Engineer: The surface in question belongs to a short-chain dehydrogenase from an unclassified Mycobacterium, where helices, loops and a strand present a mix of hydrophobic and charged side chains. The design is an 88-residue minibinder.

The target sequence is: MIVLVLDAGTEEGARLARKLLRDGQQVAISSRFATDLVPLMHGYPSDRVLAVAADPADPAQMARLETRVRDYFGADKSYTVASPMLIGRNVAATQLPMSA

The starting binder is: QKIPEENIELEIAYYEPDGKPQNLAIQGTAEQFAKELEAFKPLKFKIRINIKDKKLSKKTKKEILKLLRKNGIDEEIIKKFEKAFKKQ

The two are predicted to dock like this:
Amino acid sequence: MIVLVLDAGTEEGARLARKLLRDGQQVAISSRFATDLVPLMHGYPSDRVLAVAADPADPAQMARLETRVRDYFGADKSYTVASPMLIGRNVAATQLPMSA
Amino acid sequence: QKIPEENIELEIAYYEPDGKPQNLAIQGTAEQFAKELEAFKPLKFKIRINIKDKKLSKKTKKEILKLLRKNGIDEEIIKKFEKAFKKQ
């Protein structure tokens, strides 16, 4: 499936994104700063990875990010949202088999 | 010194060490773009600007260009922004 990884600039977010990419998933990665995303894109073709820098505190940017993810990988595909901040505390809207 | 109210999306094409181009989208205000472009300054970029949001006001476009110059962005890149704004 398609996974949107929030906070991909953190050590935990980057580790999650790398694992998902190695596992063959299509991954959207997002971070507040674009330069954090560059190393994660390396080595993957554009149909495997989408990188969008967006401010997580800005609802309009986050809404556009989600629209971009759906449009980029195909409107008929479902995607899940993953964040390292959600894994250790609460049931997220999306769960992944990651350590929490 | 209020920055544009509308968020815009900028695509940056750059070359990886193996010569393959990559595209990166940045959503944000003019101040965020200036900081992001400064961090990419040491890399050779092919800059492609794609603005997907609604047409920006002339006042907003001028403020964006002013902030980019204030942050030391090369005039070659400034001209690419000017071209993108004209096409909008």

Analyst: All the structures and binding outcomes here come from computation rather than measurement. Each trial edits the parent sequence, meaning the best binder so far. The starting binder has no reliable predicted placement on the target.

Engineer: Would a variant with E16Y in the first strand, plus A25S and Q27D in the second, be a stronger or a weaker candidate?

Analyst: Weaker, the predictions suggest. Neither version docks convincingly, so contacts cannot explain the difference, and the edits are dropped.

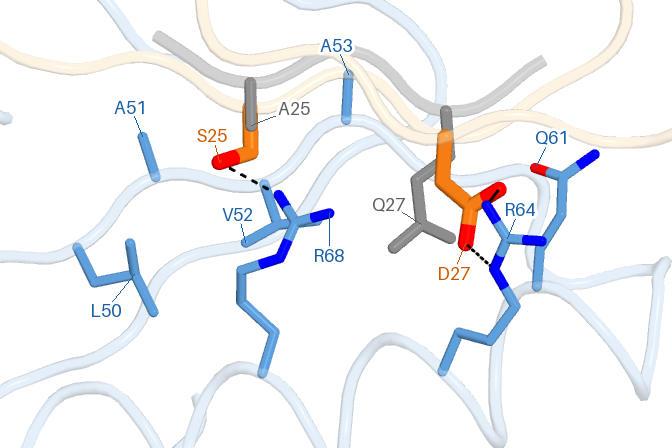
Q27D and A25S near target V52, A53 and R64, with old side chains gray, new ones orange and target residues blue. Only one of the repeated predictions is pictured each time, with dashes for its possible hydrogen bonds; a bond that most other predictions lack is treated as absent in the text.

Engineer: Does E11H, in the first strand, improve binding, or is it a liability?

Analyst: It's a predicted liability. An acid gives way to an imidazole ring, but there is still no dependable pose to interpret.

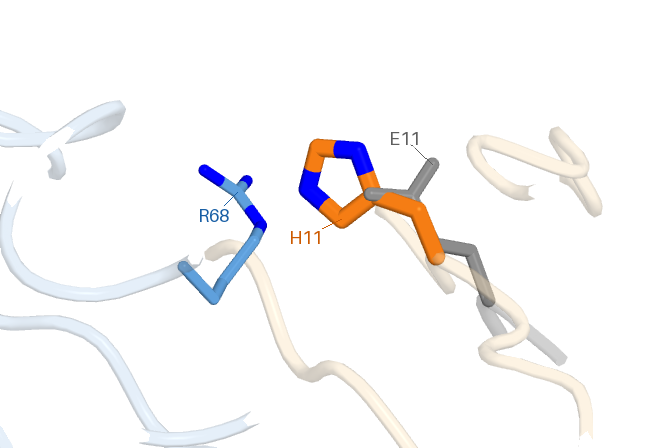
E11H with target R68.

Engineer: If L24N were made in the second strand, would binding suffer?

Analyst: Yes, binding is expected to suffer. A polar amide replaces a hydrophobic side chain, though with both placements uncertain, no particular contact can be blamed.

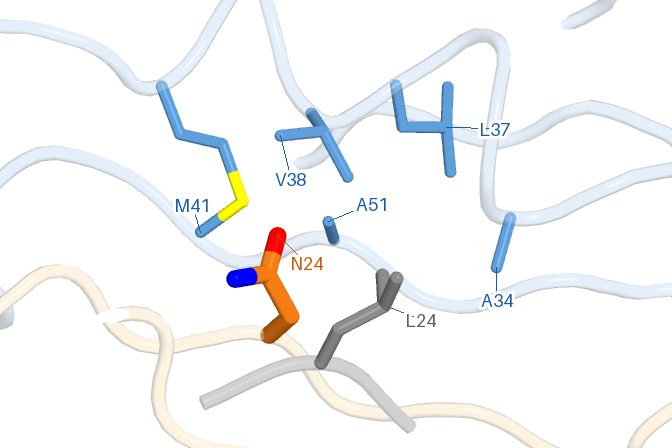
L24N with target A34, L37 and M41.

Engineer: Tell me if E16N, together with E36F in the first helix, compromises binding.

Analyst: Yes, predicted binding is compromised. Both edits remove negative charge, but the binder remains unplaced and the cause is unclear. The starting design is still the parent sequence.

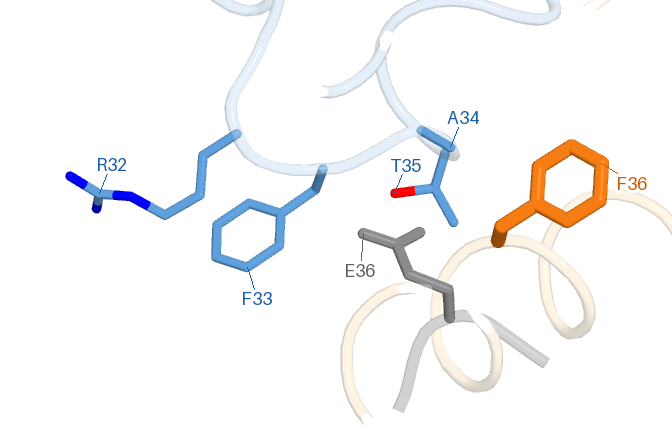
E36F with target R32, F33, A34 and T35.

Engineer: How would you characterise the impact of A25T and Q27F on the bound state?

Analyst: The modelled bound state is greatly stabilised. A well-defined pose appears, with the binder's second strand paired against the target's strand. T25 makes backbone hydrogen bonds with target A51 and A53, rests against V52 and hydrogen-bonds to R68. F27 also pairs with the backbone of target A53, and nestles against V52, Q61, R64 and L65.

Threonine favors strands, and a phenyl ring can cover both hydrophobic residues and the aliphatic stems of polar ones. Either could contribute, and both edits enter the parent sequence.

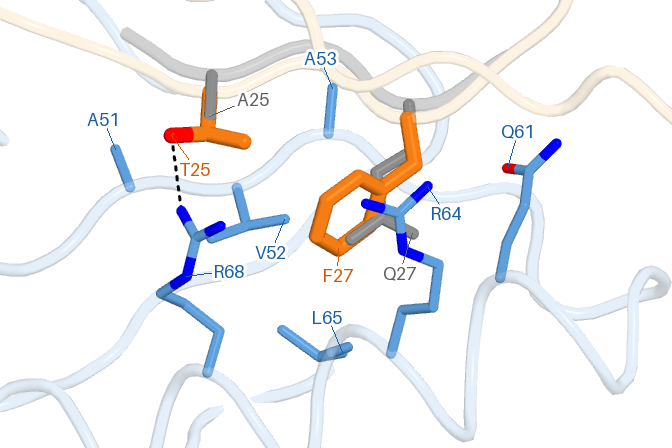
Q27F and A25T with target A51, V52, A53, R64 and L65.

Engineer: Would the L24E variant be a stronger or a weaker candidate?

Analyst: Much weaker, by prediction. Binder L24 lies against target A34 and M41, and with glutamate the defined pose is lost. Burying a charge in that hydrophobic patch is probably too costly.

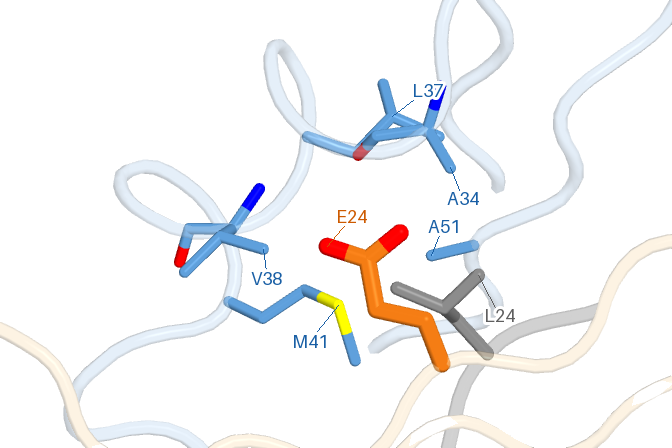
L24E, laid onto the earlier design's pose, with target A34, L37 and M41.

Engineer: Do Y14M, E36D and D53E together improve binding, or are they a liability?

Analyst: They're a severe predicted liability, leaving no trustworthy pose. In the parent sequence, first-strand Y14 touches target V38, loop residue D53 forms a salt bridge with target R64, and E36 lies against target F33 and A34, hydrogen-bonding to the latter's backbone. Both acids keep their charge but change their reach, which may matter, as may losing the ring. The trial cannot separate these effects.

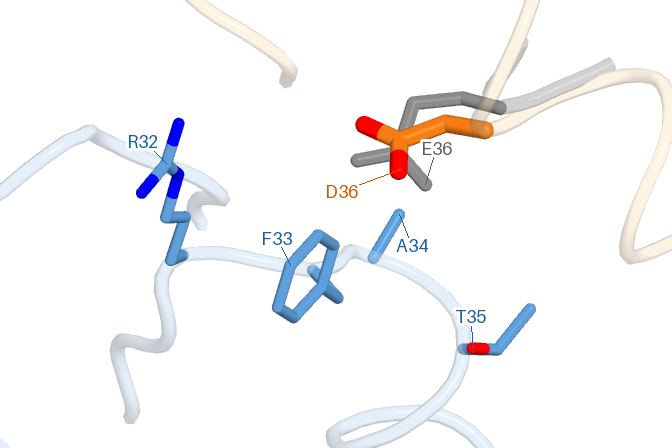
E36D with target R32, F33 and A34.

Engineer: If Y14F were made along with A39L in the first helix, would binding suffer?

Analyst: Yes, computed binding would suffer. F14 still meets target V38, and L39 presses against target F33 and T35, where alanine only grazes T35. Elsewhere, binder Q22 loses its hydrogen bonds to the backbone of target M41 and Y44. The added bulk or the missing hydroxyl may shift the fit.

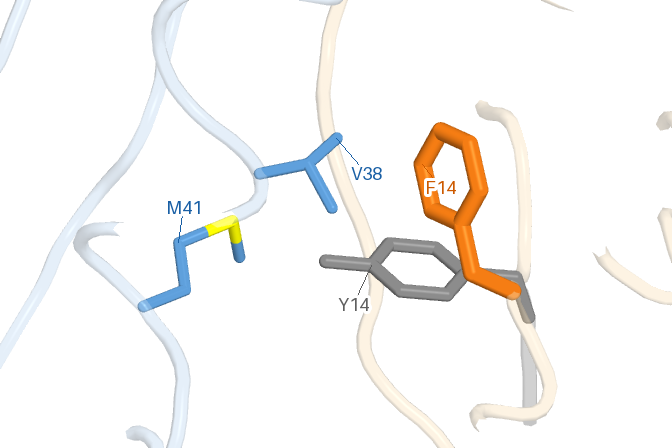
Y14F with target V38 and M41.

Engineer: Tell me if T25W, F27D and D53Y compromise binding.

Analyst: Yes, predicted binding is badly compromised, and the binder no longer settles into a clear position. The edits put a bulky indole in the paired strand, swap the ring covering target V52 and L65 for a charge, and remove the acid that pairs with target R64. Any of these could be responsible.

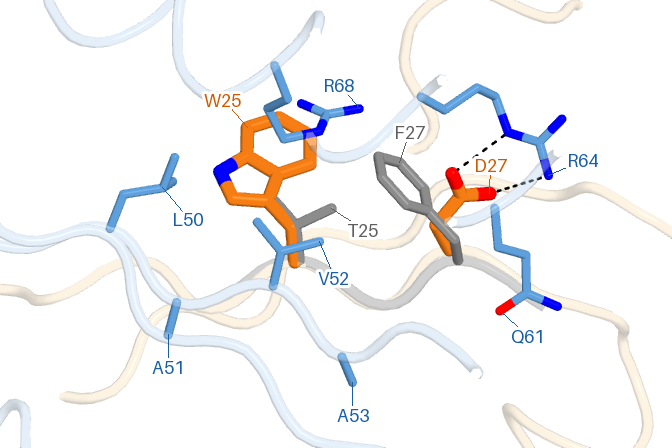
F27D and T25W with target V52, A53, R64 and R68.

Engineer: How would you characterise the impact of L24I on the bound state?

Analyst: It is stabilised in the model. Isoleucine keeps leucine's contacts with target A34 and M41 and also reaches L37 and A51. The two are the same size, so shape is the likely reason: branching next to the backbone suits a strand and seems to fit this patch better. L24I is carried forward.

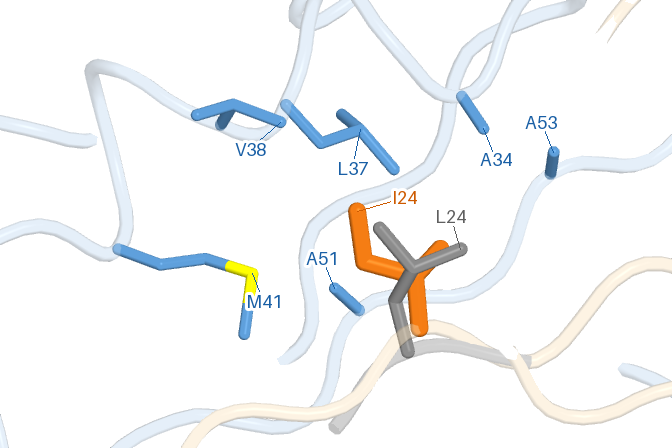
L24I with target A34, L37, M41 and A51.

Engineer: Would F27A with E36D make a stronger or a weaker candidate?

Analyst: A weaker one is predicted. A27 keeps the backbone bond to target A53 and touches R64, but gives up V52, Q61 and L65. D36 holds on to target A34 while losing F33. Both shorter side chains cover less surface, which plausibly explains the decline even though strand pairing survives.

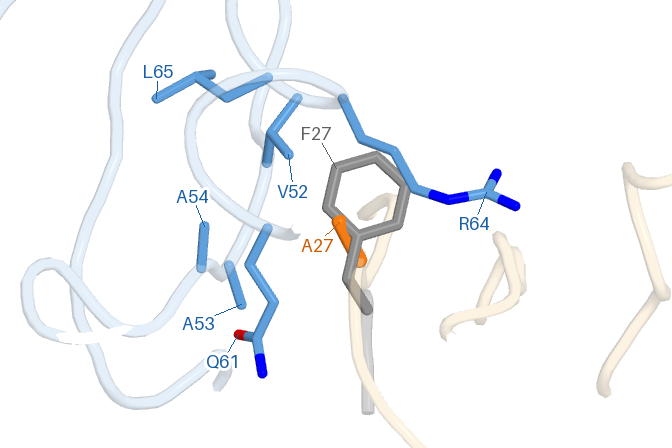
F27A with target V52, Q61, R64 and L65.

Engineer: Does R48E, in the third strand, improve binding, or is it a liability?

Analyst: Neither; it's computed to be neutral. Binder A39 picks up contact with target T35, but position 48 has no lasting contact with either charge, probably why the reversal is tolerated. The parent sequence keeps arginine.

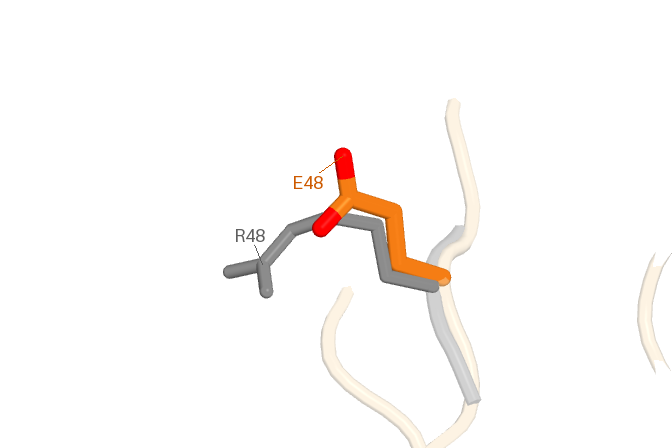
R48E, with no target residue near enough to draw.

Engineer: If Q22L were made in the second strand, would binding suffer?

Analyst: Yes, it is expected to. Leucine still touches target M41, but its side chain cannot make glutamine's hydrogen bond to that residue's backbone. Binder N7 also loses a hydrogen bond to target Q61, and binder K52 comes close to the like-charged target R68. The cost may therefore be partly local and partly distant.

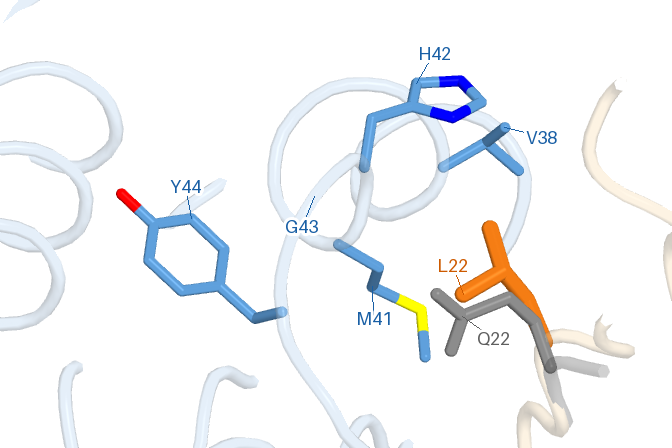
Q22L with target M41, H42 and Y44.

Engineer: Tell me if T25S and F27Y compromise binding.

Analyst: No, predicted binding is intact and about the same. Serine preserves the backbone pairing and the contact with target V52, while tyrosine covers the same residues as phenylalanine. Binder N7 gains a hydrogen bond with target R64, and binder A39 meets target T35. The site appears to accept these close relatives, but without an advantage they are not kept.

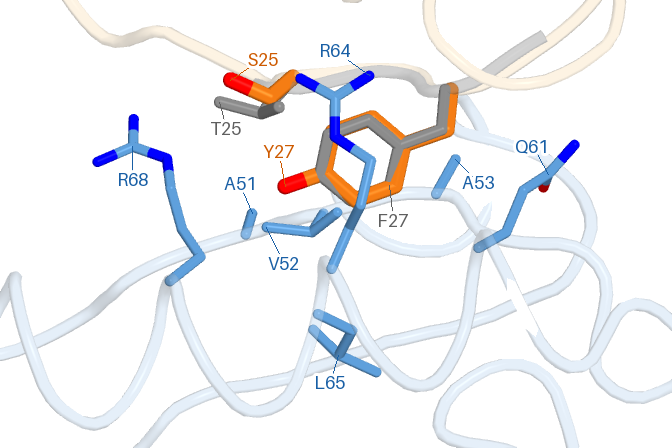
F27Y and T25S with target V52, A53, Q61 and R64.

Engineer: What impact do I24L and D53S have on the bound state?

Analyst: The modelled complex is destabilised. Leucine retains target A34, M41 and A51 but loses L37, and serine forfeits the salt bridge to target R64. The earlier comparison at position 24 suggests that leucine explains at least part of this, so the salt bridge's own worth remains uncertain.

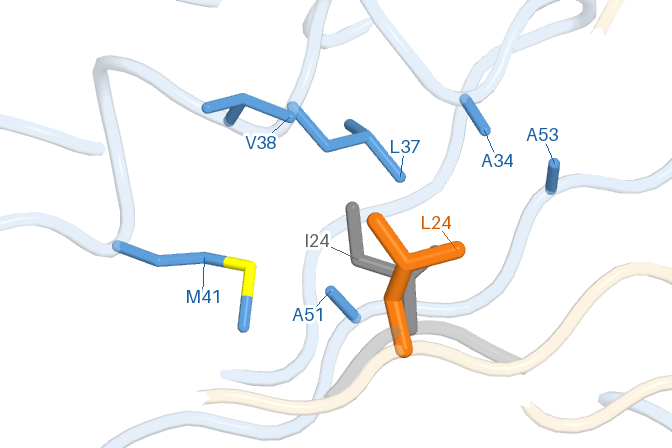
I24L with target A34, L37, M41 and A51.

Engineer: Would the Q22K variant be a stronger or a weaker candidate?

Analyst: Neither; it seems equivalent in the predictions. Lysine gives up glutamine's contacts with target M41 and hydrogen-bonds to the backbone of target Y44. Set beside the leucine result, this suggests that a side chain able to bond to this stretch of backbone is what counts. Q22 stays.

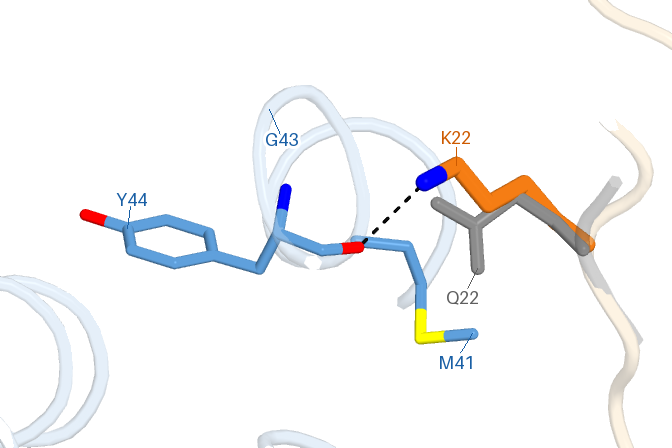
Q22K with target M41, G43 and Y44.

Engineer: Do G28A in the second strand, P42K in the first helix and F45M in a loop improve binding, or are they a liability?

Analyst: They improve predicted binding, though their own contacts hardly explain it. Position 28 still only brushes target Q61, position 42 makes no persistent contact, and methionine meets target V38 as phenylalanine does. Elsewhere, binder Q32 gains a hydrogen bond to target D55, and binder A39 and L43 settle against target T35. Binder E16 loses its hydrogen bond to target H42, and binder F40 leaves target V38.

Replacing a helical proline might let the helix seat differently, but no edit is tested alone. All three join the parent sequence.

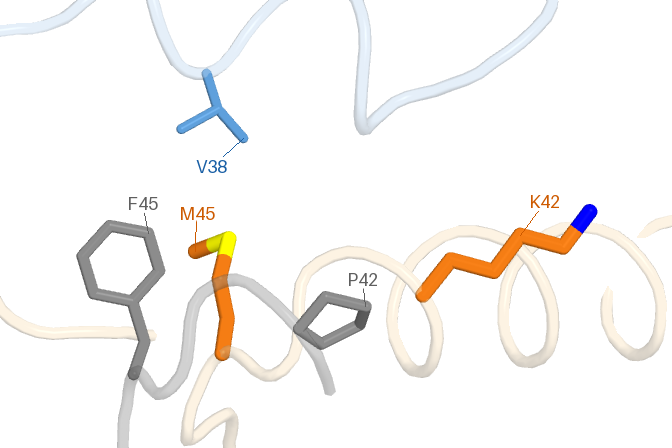
F45M and P42K with target V38.

Engineer: If P4S in a loop, N23T in the second strand and E36N were made, would binding suffer?

Analyst: No, it is predicted to hold steady. Position 4 has no stable contact either way, and position 23 only skims the target. N36 loses glutamate's salt bridge with target R32 and its packing against A34, but hydrogen-bonds to the backbone of both and still touches F33. That may be an even exchange, and the parent sequence is unchanged.

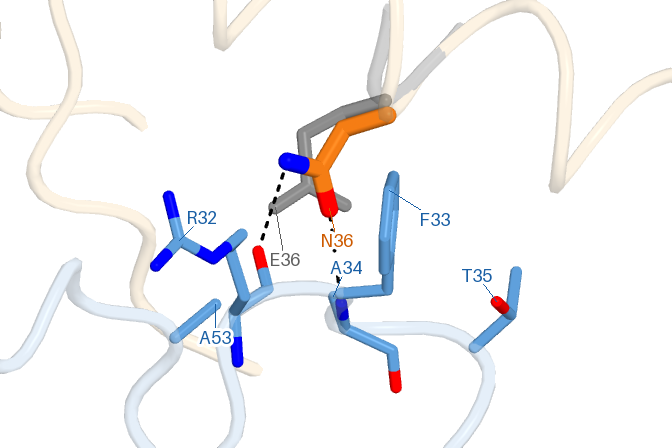
E36N with target R32, F33 and A34.

Engineer: Which design comes out best overall?

Analyst: The one carrying L24I, A25T, Q27F, G28A, P42K and F45M. It has a confidently modelled interface and is predicted to bind far better than the start.

Its sequence is: QKIPEENIELEIAYYEPDGKPQNITIFATAEQFAKELEAFKKLKMKIRINIKDKKLSKKTKKEILKLLRKNGIDEEIIKKFEKAFKKQ

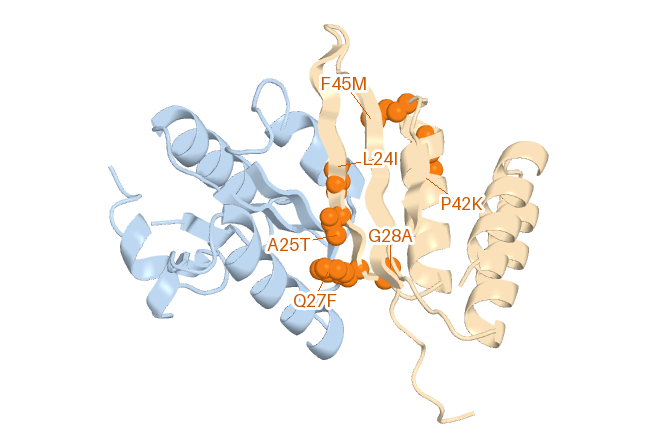
The whole final complex, with the target pale blue, the binder pale orange and side chains that differ from the start as orange spheres.

Engineer: What does this target want from a binder?

Analyst: The predictions favor a binder strand that pairs with the backbone of target A51 and A53, with hydrophobic side chains covering the surface on either side. At binder position 24, isoleucine is preferred to leucine against target A34, L37 and M41. At 27, an aromatic ring suits target V52, Q61, R64 and L65, accompanied by a small hydroxyl-bearing residue at 25. Phenylalanine with threonine and tyrosine with serine do about equally well.

Around that core, they favor a hydrogen-bond donor such as glutamine or lysine at binder position 22, and a polar residue at 36 that reaches target F33 and the backbone of A34. In the best model, binder E9 also forms salt bridges with target R64 and R68, binder Y14 and M45 cover target V38, and the first helix rests on target T35, although no trial isolates those contributions.

The predictions argue against asparagine or glutamate at binder position 24 and leucine at 22. Aspartate or alanine at 27, aspartate at 36 and replacements of Y14 or D53 also deserve caution: every variant containing them is predicted to bind less well, though always with other edits alongside.